Q: The target is the bacterial small ribosomal subunit protein uS8: MDTIADFLTAIRNGYLAKRETITVNVSKTRLEIVKILKEAGFVSDFTVIEEKPVSKLTVTLRYFEKDLPAIAGIKRVSKPSVRIHKAYNEIPLTLSGAGLTIVSTSKGLMAGKQASKNHLGGEIICQVW

The starting nanobody, numbered sequentially along its chain, is: QVQLQESGGGLVQAGGSLRLSCAVSGSTSLVLKLDWYRQAPGKQRELVASLTRVGITNYADSVKGRFTITRDNAKNTVYLQMNSLKPEDTAVYYCHANAPLRMWSPDPEDYWGQGTQVTVSS

Co-folded model of the target and the binder:
Amino acid sequence: MDTIADFLTAIRNGYLAKRETITVNVSKTRLEIVKILKEAGFVSDFTVIEEKPVSKLTVTLRYFEKDLPAIAGIKRVSKPSVRIHKAYNEIPLTLSGAGLTIVSTSKGLMAGKQASKNHLGGEIICQVW
Amino acid sequence: QVQLQESGGGLVQAGGSLRLSCAVSGSTSLVLKLDWYRQAPGKQRELVASLTRVGITNYADSVKGRFTITRDNAKNTVYLQMNSLKPEDTAVYYCHANAPLRMWSPDPEDYWGQGTQVTVSS
Repeated sequence: MDTIADFLTAIRNGYLAKRETITVNVSKTRLEIVKILKEAGFVSDFTVIEEKPVSKLTVTLRYFEKDLPAIAGIKRVSKPSVRIHKAYNEIPLTLSGAGLTIVSTSKGLMAGKQASKNHLGGEIICQVW
Repeated sequence: QVQLQESGGGLVQAGGSLRLSCAVSGSTSLVLKLDWYRQAPGKQRELVASLTRVGITNYADSVKGRFTITRDNAKNTVYLQMNSLKPEDTAVYYCHANAPLRMWSPDPEDYWGQGTQVTVSS
């Protein structure tokens, strides 16, 4: 079970279908990821909706003029079967800086550029562009 | 495919200003990042400024506070506003783009313009 991959797939499918929003079950990790995506401009907003049995995370997708998605690609890097860790100075730049690398560090999930600046290595979660 | 055409270069006195333009044509919706590079004689081509599709900018330390990259999506044009120009800014300036061949493609391509000369006299 790879709940991060399921979340990234939901985002991709939402964009491919030109949806305004997507809704998934909330989790701590999904909240951390979506906060980074919003800060970097890859989604417009998000909200948590309290529900039973599981609360929901609704993500508002971002489109530019002519319904152009803010995300052109997503790659799950580290997987449960093959974990990928990098030192702070080995964190890959996504598309020479055009995209975003999300890293899980001892201080939480953050953008790879922030992790490198703070000399924090970690698990490379995904790349977005 | 993406095509890039620079304009706006020329001769300017030190302390002056110049605005470069790069017209972007072709598959413009696929462009993920637009950059300005420059190359002075005998030196390696260096990144000057970049602007991602989502609005993130980066600048070389040597131009921070003096140069500004902006984009006009309606005109598919990216600009480099260069203020407080110095003789050291003399170079050929190149527009560059990263763009995938299609949406959700894993490997974007690099596209380059022909360059425009900027000469800053002392």

All structures and binding effects here are predicted by computation, not measured in a laboratory.

What happens in the first trial, with the binder mutations I56→Q in CDR2 and N98→L in CDR3? I56 only grazes the target's A40, and N98 the target's L95.

A: The modelled interaction gets much stronger, and this becomes the working design. Q56 hydrogen-bonds to the backbone of A40, while L98 settles against L95. Both pairings suit the chemistry, amide with backbone and leucine with leucine, but their separate contributions are unknown.

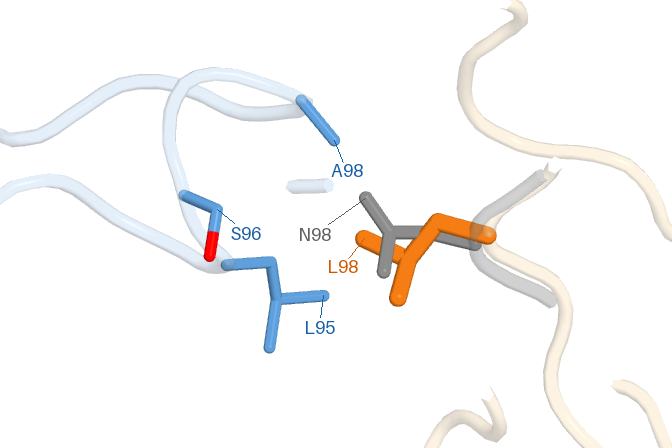
N98→L near the target's L95, S96 and A98, with the old side chain gray, the new one orange and target residues blue. Dashes in these pictures mark polar contacts in a single prediction; the text follows the consensus of the predictions, so the two can differ.

Q: Next is K33→R in CDR1. The lysine hydrogen-bonds to the backbone of the target's S96 and lies against its G97 and A98.

A: Predicted affinity falls, so K33 stays. Arginine keeps the hydrogen bond and the A98 contact but loses G97. Its broader tip may fit this loop less closely.

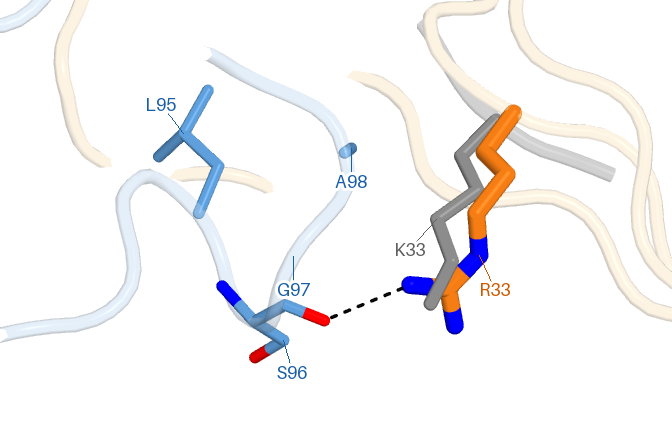
K33→R beside the target's S96, G97 and A98.

Q: What about L30→R in CDR1, where the leucine has no lasting contact with the target?

A: The calculation favors it, and R30 joins the working design. The arginine makes no lasting contact either. Elsewhere, the binder's V54 gains a backbone hydrogen bond to the target's R62, while binder M103 and W104 lose some packing. These shifts do not clearly explain the gain.

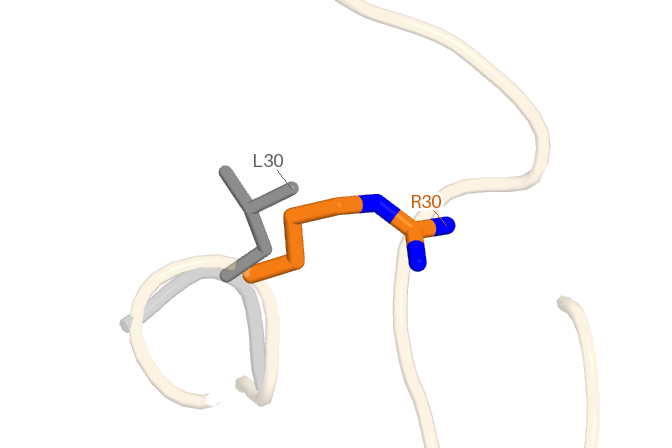
L30→R, with no target residue close enough to show.

Q: S29, also in CDR1, rests against the target's L68. What does S29→T do?

A: The predicted effect is neutral, and S29 stays. Threonine touches the same leucine, so its extra methyl group seems to add little.

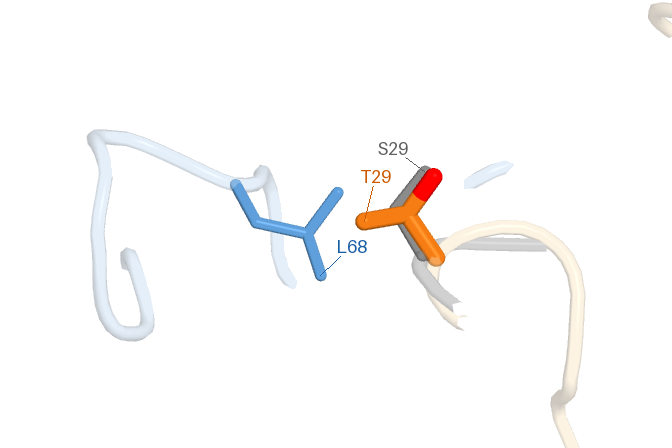
S29→T next to the target's L68.

Q: The following trial is S105→G in CDR3. The serine's backbone hydrogen-bonds to the target's W129.

A: Predicted affinity drops sharply, and the serine is kept. Glycine loses that bond and holds no other contact, although the binder's W104 gains some. Since the bond comes from the backbone, serine probably helps by shaping the loop, which flexible glycine may loosen.

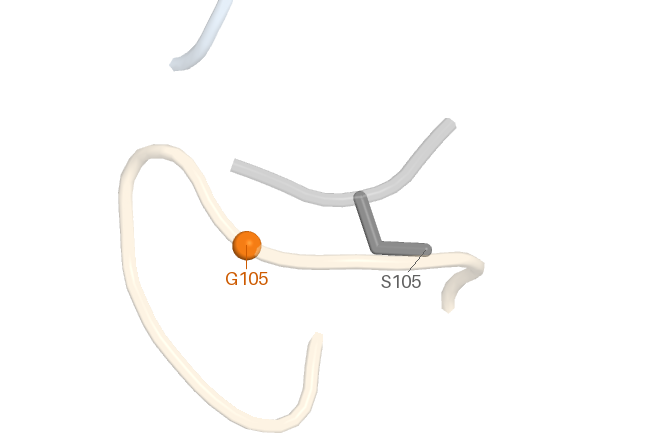
S105→G, with no target residue near enough to draw.

Q: And P100→L in CDR3, where the proline sits against the target's L95?

A: The modelled interaction gets stronger, and L100 is carried forward. The leucine reaches the target's W129 instead, while the binder's L32 and K33 gain contacts along target residues S96 to A98. A longer nonpolar side chain plausibly suits the broad tryptophan ring.

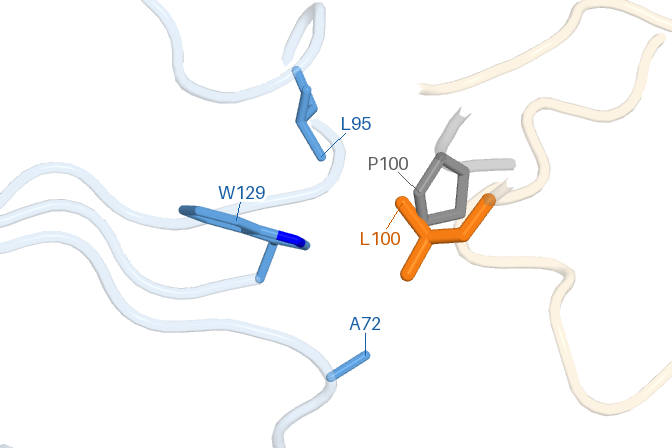
P100→L among the target's A72, L95 and W129.

Q: Now K33→H comes with R53→N in CDR2. K33 lies along the target's S96, G97 and A98. R53 leans on the target's F64 and hydrogen-bonds to the backbone of P69 and A70.

A: The pair is strongly disfavored by the calculation, and neither is kept. H33 retains only A98, and N53 merely brushes F64 and A70, without the hydrogen bonds. Both replacements are shorter and may lack the reach, though this trial cannot divide the blame.

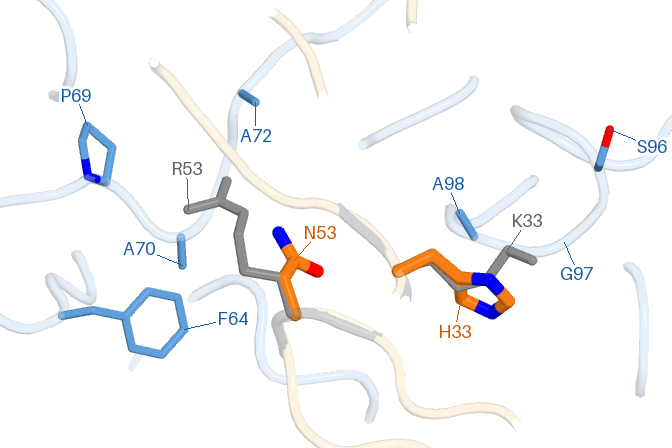
R53→N and K33→H near the target's F64, P69, A70 and S96 to A98.

Q: How does P106→E fare? This CDR3 proline rests on the target's W129.

A: Predicted affinity is essentially unchanged, so the working design keeps P106. Glutamate preserves the W129 contact and forms a salt bridge with the target's K75, but the binder's V54 loses its bond to R62. That loss, or the cost of shedding water from the charges, may offset the bridge.

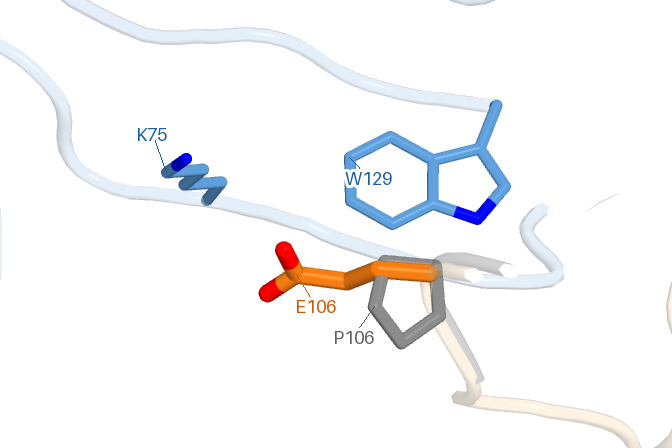
P106→E beside the target's K75 and W129.

Q: What of T52→D in CDR2, where the threonine nestles against the target's A98?

A: The predicted effect is strongly negative, and T52 remains. Aspartate hardly reaches A98, and the binder's L32 and K33 also lose contacts with that loop. A charge in place of threonine's methyl group probably suits this small nonpolar surface poorly.

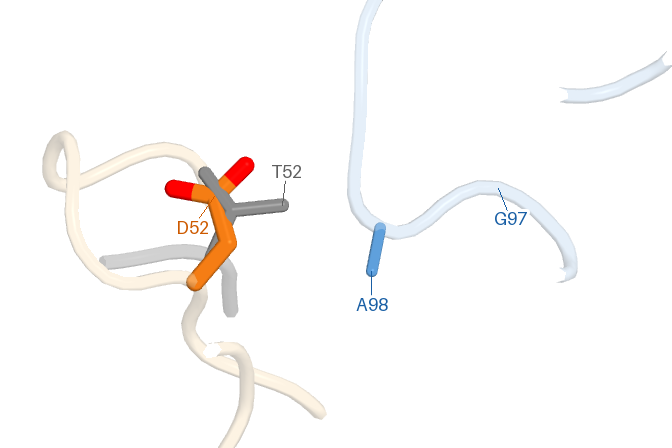
T52→D near the target's G97 and A98.

Q: Then comes L32→I in CDR1. The leucine touches the target's A98 and W129.

A: The calculation shows no real preference, and L32 stays. Isoleucine keeps A98 and trades W129 for L95, suggesting that this patch accepts either shape of a similarly sized nonpolar group.

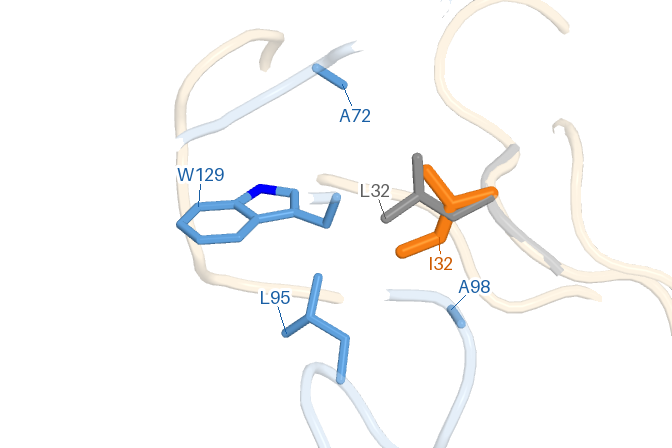
L32→I among the target's L95, A98 and W129.

Q: This trial combines S29→F, L32→D and S105→N. Beforehand, S29 meets the target's L68, L32 meets A98 and W129, and the backbone of S105 bonds to W129.

A: The modelled interaction gets much weaker, and all three are dropped. F29 touches L68 and A72, but D32 touches only L95, and N105 loses the hydrogen bond. A charge in a nonpolar patch and the missing bond are both plausible causes, though no single mutation can be blamed.

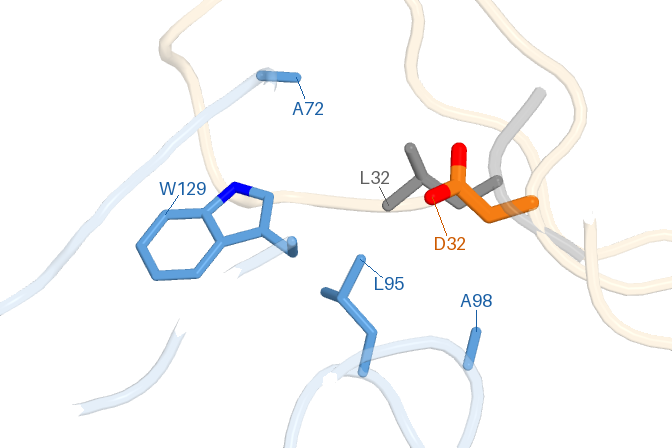
L32→D near the target's L95, A98 and W129.

Q: What about R53→Y alone? The arginine lies against the target's F64 and bonds to the backbone of P69 and A70.

A: Predicted affinity falls steeply, so R53 is retained. Tyrosine still touches F64 but makes neither hydrogen bond, and several other binder contacts slip. As with asparagine, what seems to be missing is a long, flexible donor that reaches the backbone carbonyls.

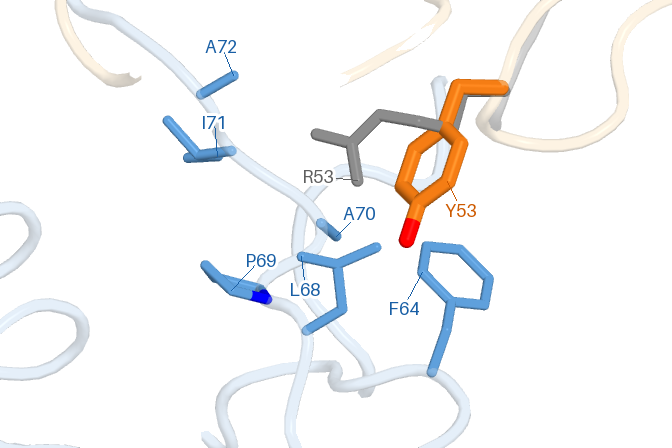
R53→Y by the target's F64, P69 and A70.

Q: Next is W104→Y in CDR3. The tryptophan fits among the target's R12, Y15, L16 and I71 to I74, with a backbone-to-backbone hydrogen bond to A72.

A: It is disfavored by the calculation, and W104 stays. Tyrosine holds only L16 and A72, and the backbone bonds from binder positions 104 and 105 both disappear. The smaller ring probably underfills the site and anchors the loop less well.

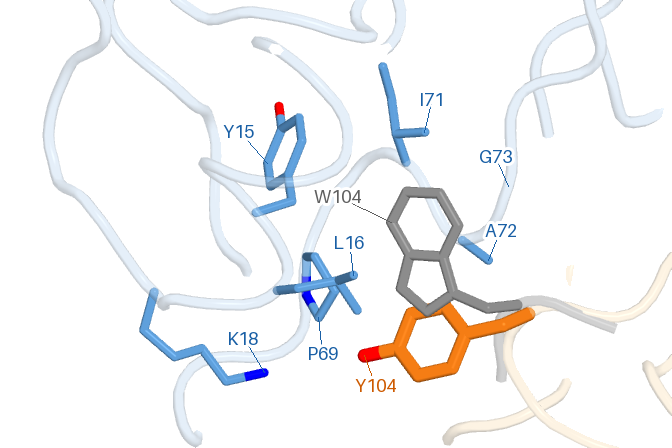
W104→Y near the target's Y15, L16, I71, A72 and G73.

Q: The binder's L98 sits against the target's L95. Does L98→I matter?

A: The predicted effect is negligible, and L98 remains. Isoleucine only skims L95 and S96, so snug packing here may not be essential.

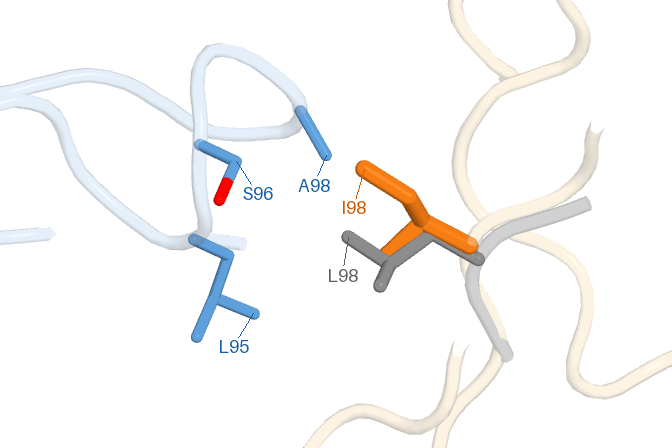
L98→I beside the target's L95, S96 and A98.

Q: Now V54→P in CDR2 comes with P106→E and P108→S in CDR3. V54 covers the target's G41 and F42, and its backbone bonds to R62. P106 rests on W129, and P108 on L95.

A: Predicted affinity rises, and all three enter the working design. P54 keeps the valine's contacts, E106 lies against K75 and W129 and forms the K75 salt bridge, and S108 scarcely meets L95. Proline may steady CDR2, since the R62 bond survives this time. P106→E was neutral alone, so the gain presumably needs at least one of the other mutations.

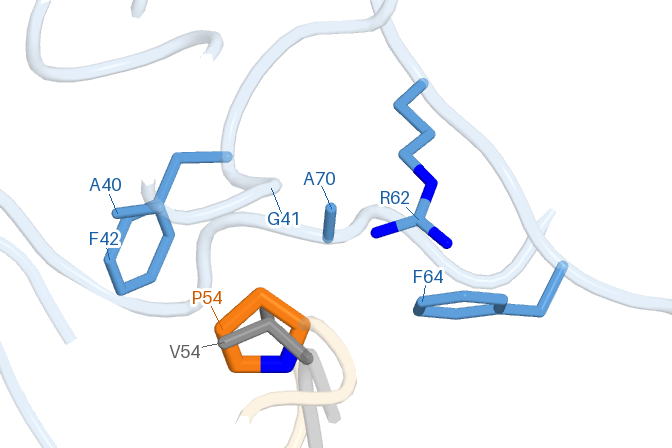
V54→P against the target's G41, F42 and R62.

Q: What happens with L32→Y and S108→G? L32 now touches the target's L95 and W129, while S108 just grazes L95.

A: The modelled interaction gets weaker, and neither is adopted. Y32 spreads across A72, L95, A98 and W129, while G108 loses touch with the target. The binder's L100 also loses A72, and W104 loses Y15. Tyrosine may crowd its neighbors, or glycine may loosen CDR3.

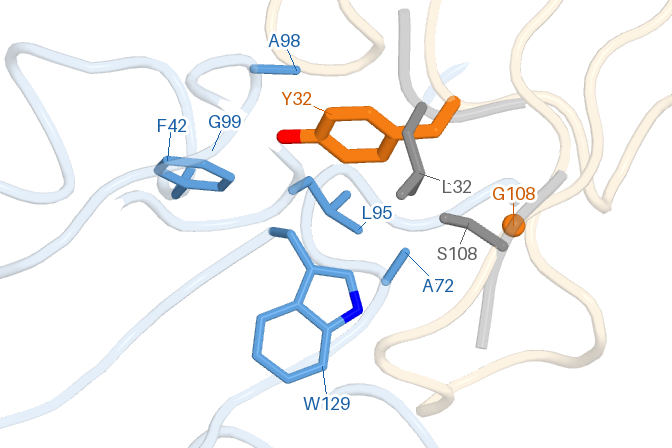
L32→Y and S108→G, with the target's A72, L95, A98 and W129.

Q: Which design comes out best overall?

A: The working design, carrying L30→R, V54→P, I56→Q, N98→L, P100→L, P106→E and P108→S. Its interface is confidently modelled, and its predicted affinity is far above the start's. Its sequence is: QVQLQESGGGLVQAGGSLRLSCAVSGSTSRVLKLDWYRQAPGKQRELVASLTRPGQTNYADSVKGRFTITRDNAKNTVYLQMNSLKPEDTAVYYCHALALLRMWSEDSEDYWGQGTQVTVSS

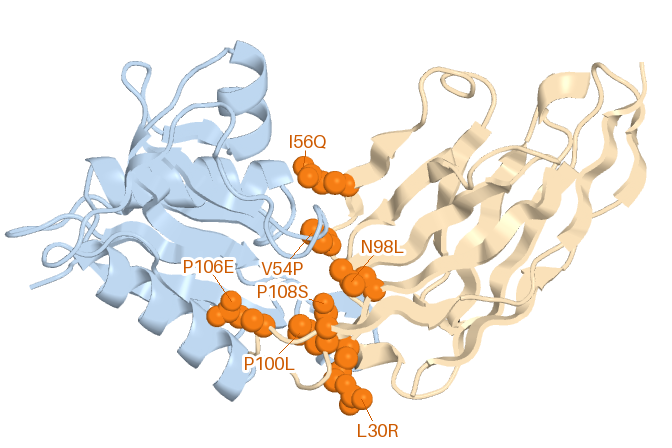
The final complex, with the target pale blue, the binder pale orange and the side chains that differ from the start as orange spheres.

Q: What does this target want from a binder?

A: The predictions favor a large aromatic anchor at binder position 104, where tryptophan fills the site lined by the target's R12, Y15, L16 and I71 to I74. Beside it, they favor serine at 105, with its backbone bonded to W129.

Around the target's L95 and W129, they favor medium-sized nonpolar side chains at binder positions 32, 98 and 100. Leucine serves at all three, and isoleucine is tolerated at 32 and 98. The binder's K33 and T52 suit the loop around the target's A98, and arginine at 53 supplies a long donor to the target's backbone at P69. Binder P54 over G41 and F42, and E106 paired with K75, are supported as part of a combination.

The calculations argue against aspartate at 52, glycine at 105, arginine at 33, and tyrosine at 53 or 104. Aspartate or tyrosine at 32, histidine at 33, and asparagine at 53 or 105 are also suspect, though they appear only alongside other mutations. Extra contacts alone do not ensure a predicted gain, so the safer course is to preserve the anchor and the backbone hydrogen bonds.